# Fitting a nanobody to a Lentisphaerota carrier domain

The most distinctive residue at this site is an arginine on a target helix, which the starting nanobody surrounded with acidic side chains and backbone hydrogen bonds. The target is a carrier domain-containing protein from Lentisphaerota, possibly just one domain of it. All structures and outcomes here are computed predictions, plausible but never checked by measurement.

Target sequence: MENPTADQVKAWLLEEISAITGTDAKLIDPSHSLSQNGISSMGFVELLIGISREFKIELLNSELSASDVASIDAFAAKIARTGS

Starting nanobody (VHH): QVQLQESGGGLVQAGGSLRLSCAASGGNPRLYDMAWFRQAPGKAREFAAGITRRGFTTDYEDSVKGRFTISRDNAKNTMYLQMNSLKPEDTAVYYCAAEQRPYGIGLDDESDYDYWGKGTQVTVSS

A model of the two together, with the target as the first chain:
Amino acid sequence: MENPTADQVKAWLLEEISAITGTDAKLIDPSHSLSQNGISSMGFVELLIGISREFKIELLNSELSASDVASIDAFAAKIARTGS
Amino acid sequence: QVQLQESGGGLVQAGGSLRLSCAASGGNPRLYDMAWFRQAPGKAREFAAGITRRGFTTDYEDSVKGRFTISRDNAKNTMYLQMNSLKPEDTAVYYCAAEQRPYGIGLDDESDYDYWGKGTQVTVSS
């Protein structure tokens, strides 16, 4: 499996957030955080597991900084950098 | 609620090929990881192949690697299993399965799948 690009991860996140929250993916603001877009702590854990499965990355063991989760864009970039 | 319908099973000679299809209806299939499981006569049902909801990851049981290819077409809401170089030990009922909420990173845990088709028989004669 190839390493995912930040754009591929972002697209994955927007579709999953849309499904969880019921918001049209086009209306989700990627400059905002997961919580600002309506994702609970439980939803966040589900996203981490789903991303790890989809892209074969060890995300649950990664250190995430406040800046890494400040926006969907930042989160997608962190995930793409963590992929091996 | 997702409903799954398998097709493409049948009788084939060893060395032959079959293509199984699993049509999904209801729900949003793009939100489901999917897999094929199989159950040979007198044996427990076992994982054969799995594919993630966006298709970036596939997984196979060792005995089918290189012979089976799983794929999906989310525009048609259909998953496929291309089975080549079939052997008599591939004889089984093949089940399509789907799950929405992942409980772990593996695709091969039967207990994680919420939705199941009724199965399609594949028989490989020697």

Numbering runs sequentially along each chain, with no antibody scheme. That arginine is target Arg53, and the binder had an Arg53 of its own.

Initially, binder Asp33 and Glu99 formed salt bridges with target Arg53, while CDR3 lay against it and CDR2 hydrogen-bonded to neighbouring target Glu54. In each round, a script made substitutions in the parent, meaning the best design so far.

## Round 1: R54H+Y103W

Binder Arg54 in CDR2 rested against target Trp12, Glu15 and Glu54, with a backbone hydrogen bond to the last. Tyr103 in CDR3 only grazed target Ile49 and Arg53. In silico, the variant's affinity was on par with that of the parent, which was kept.

His54 reproduced the arginine's contacts and Trp103 stayed peripheral, suggesting that a full positive charge at position 54 was dispensable.

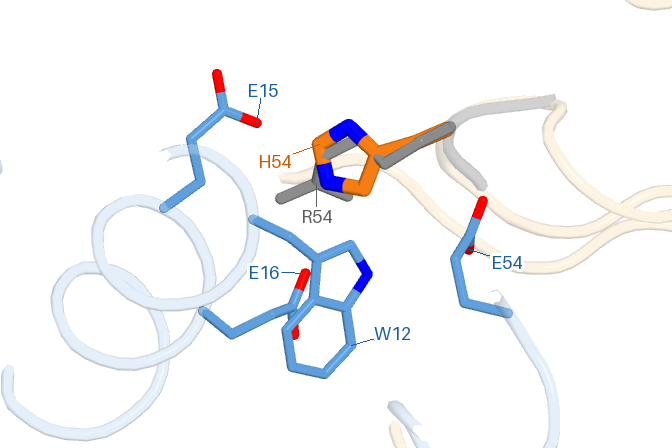
R54H beside target Trp12, Glu15, Glu16 and Glu54, with the old side chain gray, the new one orange and target residues blue. The close-ups each come from a single predicted structure, whose polar contacts are dashed; the text counts only contacts that most of the models share.

## Round 2: T57G

Binder Thr57 in CDR2 hydrogen-bonded to the backbone of target Arg53 and Glu54 and leaned on Lys56. The prediction marked T57G as affinity-reducing, so threonine stayed.

The variant could not be placed reliably on the target. Glycine has no hydroxyl to offer and makes a loop more flexible, either of which could account for the loss.

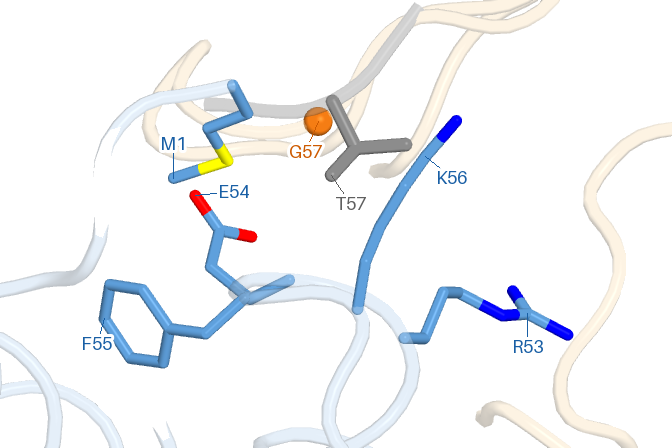
T57G near target Arg53, Glu54, Phe55 and Lys56.

## Round 3: F56Y+L107K

Binder Phe56 in CDR2 sat among target Met1, Gln8, Glu54 and Phe55, while Leu107 in CDR3 touched target Arg53. The variant's modelled engagement with the target faded, and it was dropped.

No dependable binding geometry emerged. A lysine beside the target's arginine could introduce charge repulsion, although neither substitution was tested alone.

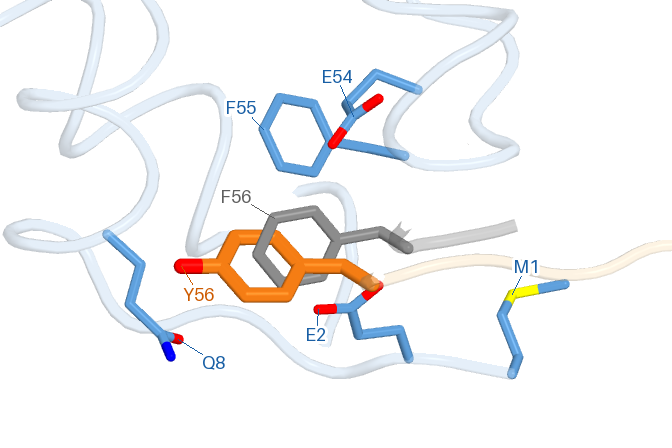
F56Y among target Met1, Gln8, Glu54 and Phe55.

## Round 4: R53Y+G104S

Binder Arg53 in CDR2 formed a salt bridge with target Glu16, and the backbone of Gly104 in CDR3 hydrogen-bonded to target Arg53. With both substitutions made, predicted binding went down, so the parent stood.

The complex was too uncertain to show new contacts. Tyrosine cannot replace a salt bridge, and serine may have disturbed a turn that suited glycine.

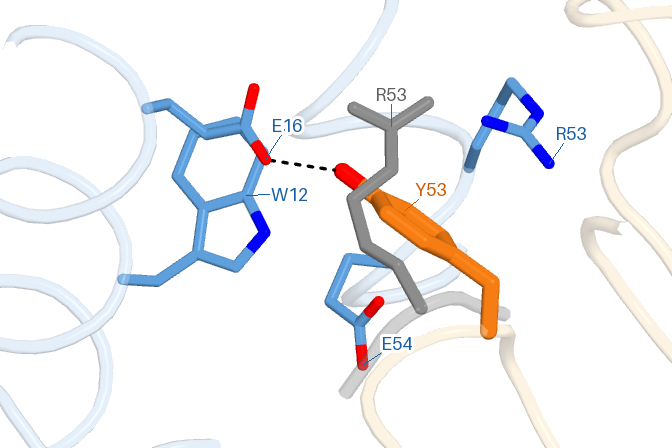
Binder R53Y with target Trp12, Glu16, Arg53 and Glu54.

## Round 5: I105Y+G106P

In CDR3, Ile105 lay against target Ser52, and Gly106 made a backbone hydrogen bond to target Arg53. The pair sharply reduced computed affinity and was discarded.

There was no trustworthy pose to inspect. Proline restricts backbone angles and could have bent the loop away from the arginine, but the bulkier tyrosine may also have contributed.

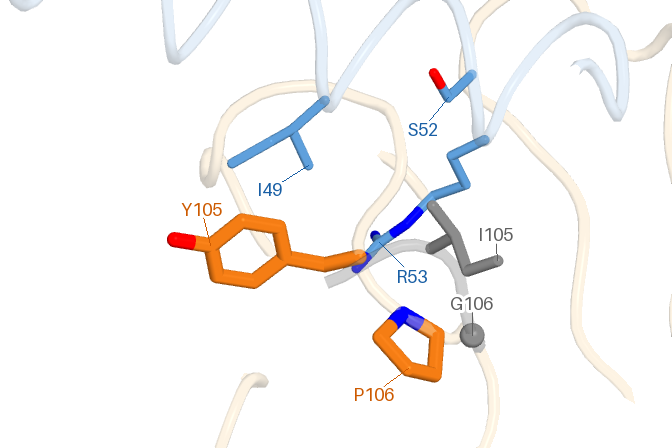
I105Y+G106P laid onto the parent's pose, near target Ile49, Ser52 and Arg53.

## Round 6: G104Q+L107E

Both CDR3 residues met target Arg53, Gly104 through its backbone and Leu107 by packing. Predicted binding after G104Q+L107E was greatly reduced, and the parent was retained.

Glutamate near arginine might look attractive, but the variant had no well-defined pose in which to check the pairing. Both replacements of Gly104 had now appeared in losing pairs, hinting that this position tolerated side chains poorly.

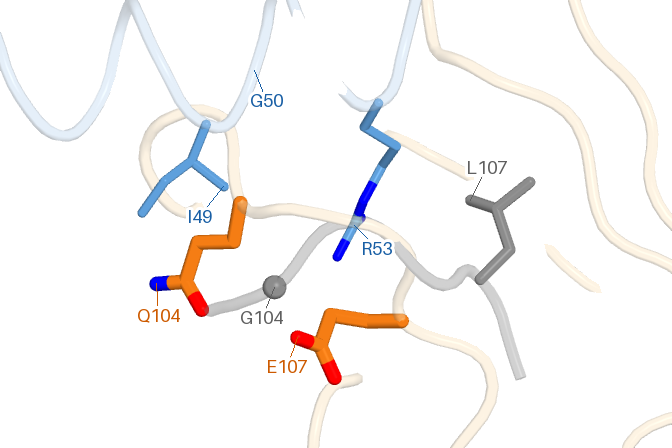
G104Q+L107E overlaid on the parent's pose, beside target Ile49, Gly50 and Arg53.

## Round 7: R54F

This substitution replaced the CDR2 arginine lying against target Trp12, Glu15 and Glu54. In silico, affinity improved, and R54F became the parent.

Phe54 packed against target Ala11, Trp12 and Glu54 and preserved the backbone hydrogen bond. A broad, nonpolar ring plausibly suited the alanine and tryptophan better than arginine or the smaller, polar histidine did.

Contacts also shifted elsewhere. In CDR1, Asn28 gained a hydrogen bond to target Glu15, and Arg30 and Leu31 settled against the same residue. In CDR3, Pro102, Ile105 and Leu107 lost their packing contacts.

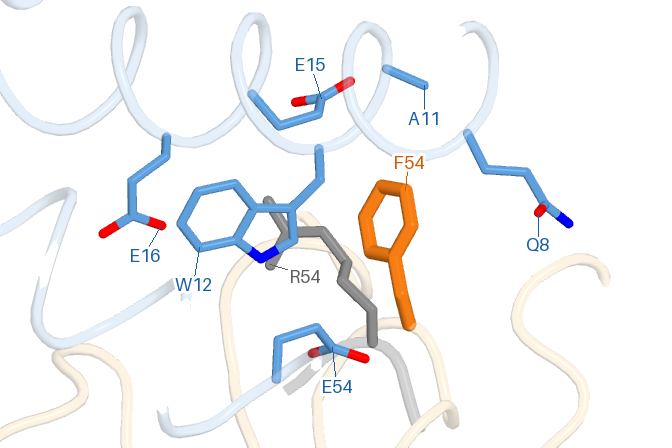
R54F beside target Ala11, Trp12, Glu15 and Glu54.

## Round 8: T52D

Binder Thr52 in CDR2 nestled against target Arg53 and Glu54 and hydrogen-bonded to the glutamate. T52D was predicted to be strongly affinity-reducing and went no further.

The variant's position on the target was unresolved. The likely problem was that a hydrogen-bond donor had become a negative charge next to target Glu54, which already had binder Asp33 close by.

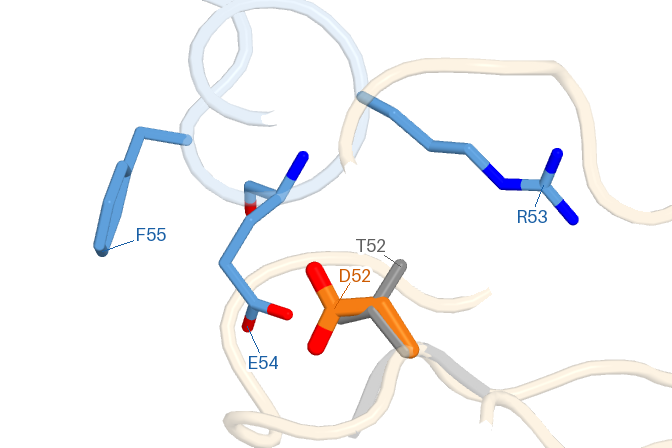
T52D laid onto the parent's pose, with target Arg53, Glu54 and Phe55.

## Round 9: F54I

Binder Phe54 covered target Ala11, Trp12 and Glu54. With isoleucine there, modelled engagement weakened, so phenylalanine remained.

Ile54 kept the backbone hydrogen bond and touched target Trp12, Glu54 and Phe55, but no longer Ala11. The CDR1 contacts with target Glu15 disappeared, although binder Arg30 reached target Glu16 and Ala19, and binder Phe56 reached target Glu2. Hydrophobicity alone was apparently insufficient, perhaps because a branched chain could not match the ring's flat face.

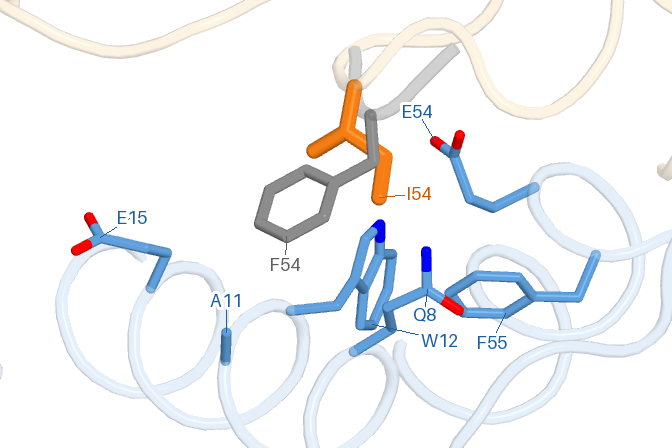
F54I near target Ala11, Trp12, Glu54 and Phe55.

## Round 10: R53Y+F56G

In this parent, binder Arg53 paired with target Glu16, and binder Phe56 contacted target Pro4, Gln8, Glu54 and Phe55. Both made backbone hydrogen bonds to target Glu54. Making the two substitutions sent predicted binding far down, and neither was kept.

No reliable complex resulted. Removing a salt bridge and an entire aromatic side chain together probably stripped CDR2 of much of its support.

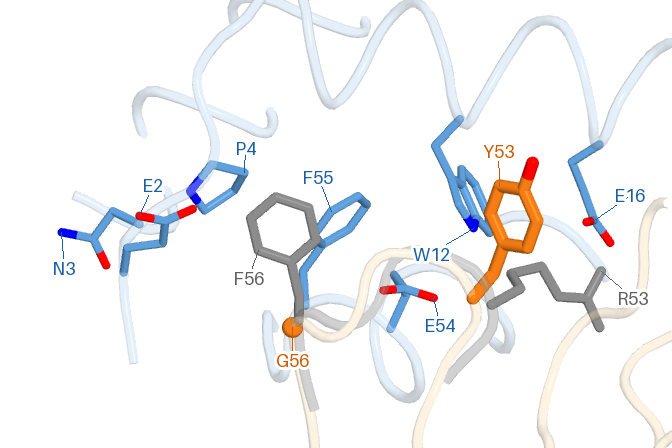
R53Y+F56G superimposed on the parent's pose, near target Pro4, Trp12, Glu16, Glu54 and Phe55.

## Round 11: D33E

Asp33 in CDR1 formed a salt bridge with target Arg53 while sitting near the like charge of target Glu54. D33E reduced computed affinity, leaving the parent unchanged.

Glu33 retained the salt bridge and added packing against the arginine, and binder Tyr32 gained a hydrogen bond to target Glu16. However, binder Asn28, Arg30 and Leu31 all let go of target Glu15. Accommodating the extra methylene may have displaced CDR1, costing more than the local gain was worth.

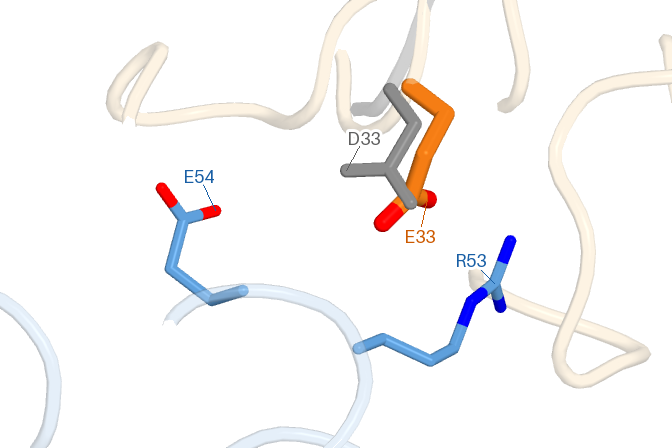
D33E beside target Arg53 and Glu54.

## Round 12: R53H+F54V

Binder Arg53 supplied the salt bridge to target Glu16, and its neighbour Phe54 lay over target Ala11, Trp12 and Glu54. Expected binding after R53H+F54V was much reduced, and the pair was rejected.

The model gave no clear placement. Histidine is short and mostly uncharged, and valine offers even less surface than isoleucine, so both interactions may have suffered.

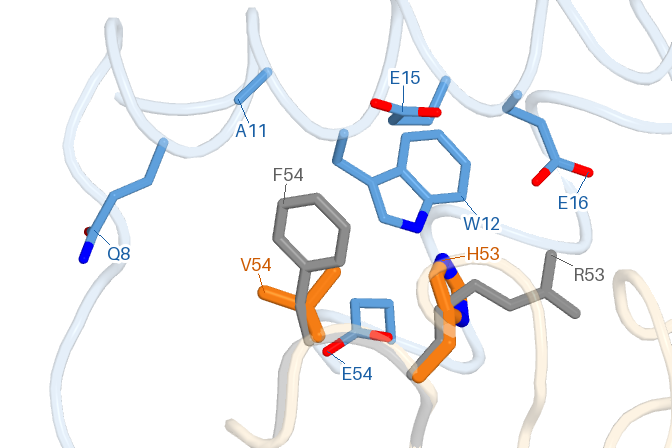
R53H+F54V laid onto the parent's pose, by target Ala11, Trp12, Glu16 and Glu54.

## Round 13: F56Y+P102Y

Binder Phe56 touched target Pro4, Gln8, Glu54 and Phe55, whereas Pro102 in CDR3 merely brushed target Arg53. In silico, the variant's affinity improved, making it the new parent.

Tyr56 kept most of the old contacts, exchanging target Pro4 for Met1. Tyr102 reached across target Trp12, Ile49, Gly50 and Arg53, and binder Leu107 returned to that arginine. A ring covering previously underused surface is an appealing explanation, but the gain belonged to the pair. F56Y had also appeared in the losing round 3, so a paired result is a poor guide to either member.

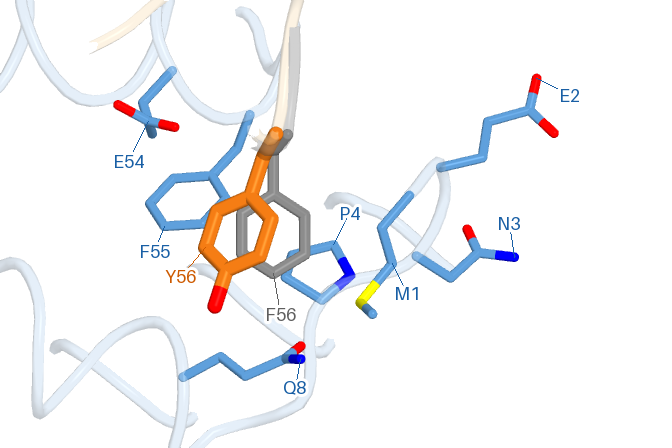
F56Y with target Met1, Pro4, Gln8, Glu54 and Phe55.

## Round 14: L31N+L107M

Leu31 in CDR1 contacted target Glu15 and Ala19, and Leu107 in CDR3 rested on target Arg53. The prediction classed L31N+L107M as affinity-enhancing, and both substitutions were carried forward.

Asn31 retained only the alanine contact, while Met107 stayed against the arginine. These contacts did not explain the improvement. Asparagine might suit the polar surroundings, and flexible methionine might follow the arginine's side chain more closely.

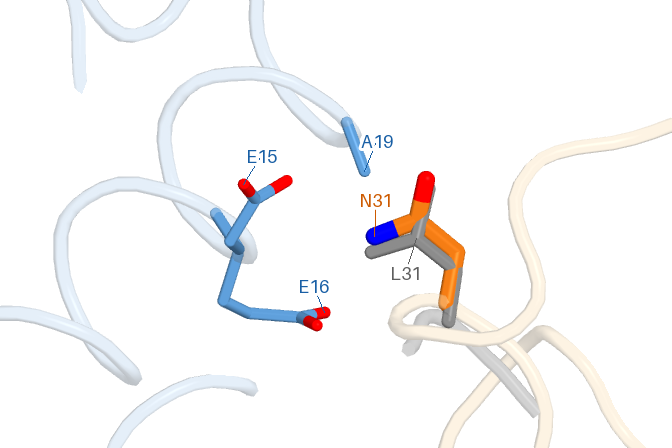
L31N near target Glu15, Glu16 and Ala19.

## Round 15: F54L+Y102P

Both binder rings touched target Trp12. Phe54 also met target Ala11, Glu15 and Glu54, while Tyr102 met target Ile49, Gly50 and Arg53. The variant's modelled engagement fell steeply, so the parent stayed.

No convincing pose remained. Losing both rings around the tryptophan was a plausible cause, consistent with rounds 9 and 13, though their shares could not be separated.

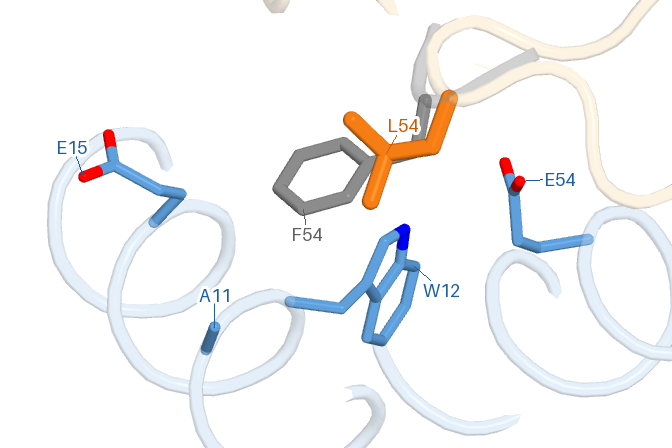
F54L beside target Ala11, Trp12, Glu15 and Glu54.

## Round 16: E99A+I105L

In CDR3, Glu99 formed a salt bridge with target Arg53, and Ile105 now made a backbone hydrogen bond to it. With these substitutions, predicted binding went down, and they were set aside.

Ala99 had no consistent target contact, and Leu105 only skimmed the arginine. The loss probably reflected a thinner polar network around that residue, to which either change could have contributed.

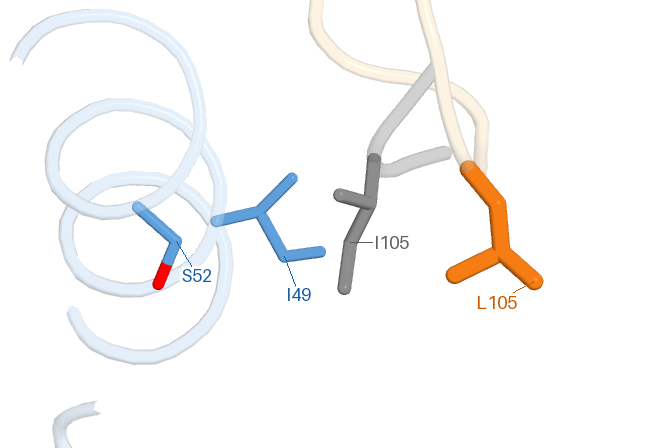
I105L near target Ile49 and Ser52.

## The resulting design: L31N+R54F+F56Y+P102Y+L107M

The best design overall came from round 14. Its predicted binding was far better than that of the starting nanobody, and its interface was modelled with confidence.

Final sequence: QVQLQESGGGLVQAGGSLRLSCAASGGNPRNYDMAWFRQAPGKAREFAAGITRFGYTTDYEDSVKGRFTISRDNAKNTMYLQMNSLKPEDTAVYYCAAEQRYYGIGMDDESDYDYWGKGTQVTVSS

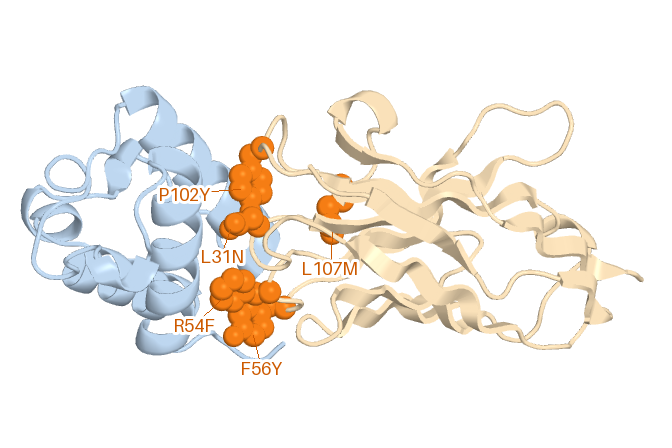
The whole final complex, with the target pale blue, the binder pale orange and side chains that differ from the start as orange spheres.

## What this target wants from a binder

The predictions favored enclosing target Arg53 with acids at binder positions 33 and 99, backbone hydrogen bonds from residues 104 to 106, and a nonpolar side chain such as methionine at 107. Aspartate did better than glutamate at 33. In CDR2, they favored threonines at 52 and 57 for hydrogen bonding around target Glu54, and arginine at 53 opposite target Glu16.

For packing, they favored aromatic rings on the binder: Phe54 against target Ala11 and Trp12, phenylalanine or tyrosine at 56 beside target Gln8 and Phe55, and Tyr102 spanning target Trp12 and Ile49. Among the retained substitutions, only R54F was tested alone, while the others, including L31N at the edge of the site, succeeded in pairs.

The predictions argued against an acid at binder position 52, glycine at 57 and aliphatic replacements at 54. With less certainty, because the evidence came from pairs, they also disfavored charges at 107, replacing Gly104 or Gly106, removing the rings at 56 or 102, and giving up the salt bridges made by binder Arg53 and Glu99.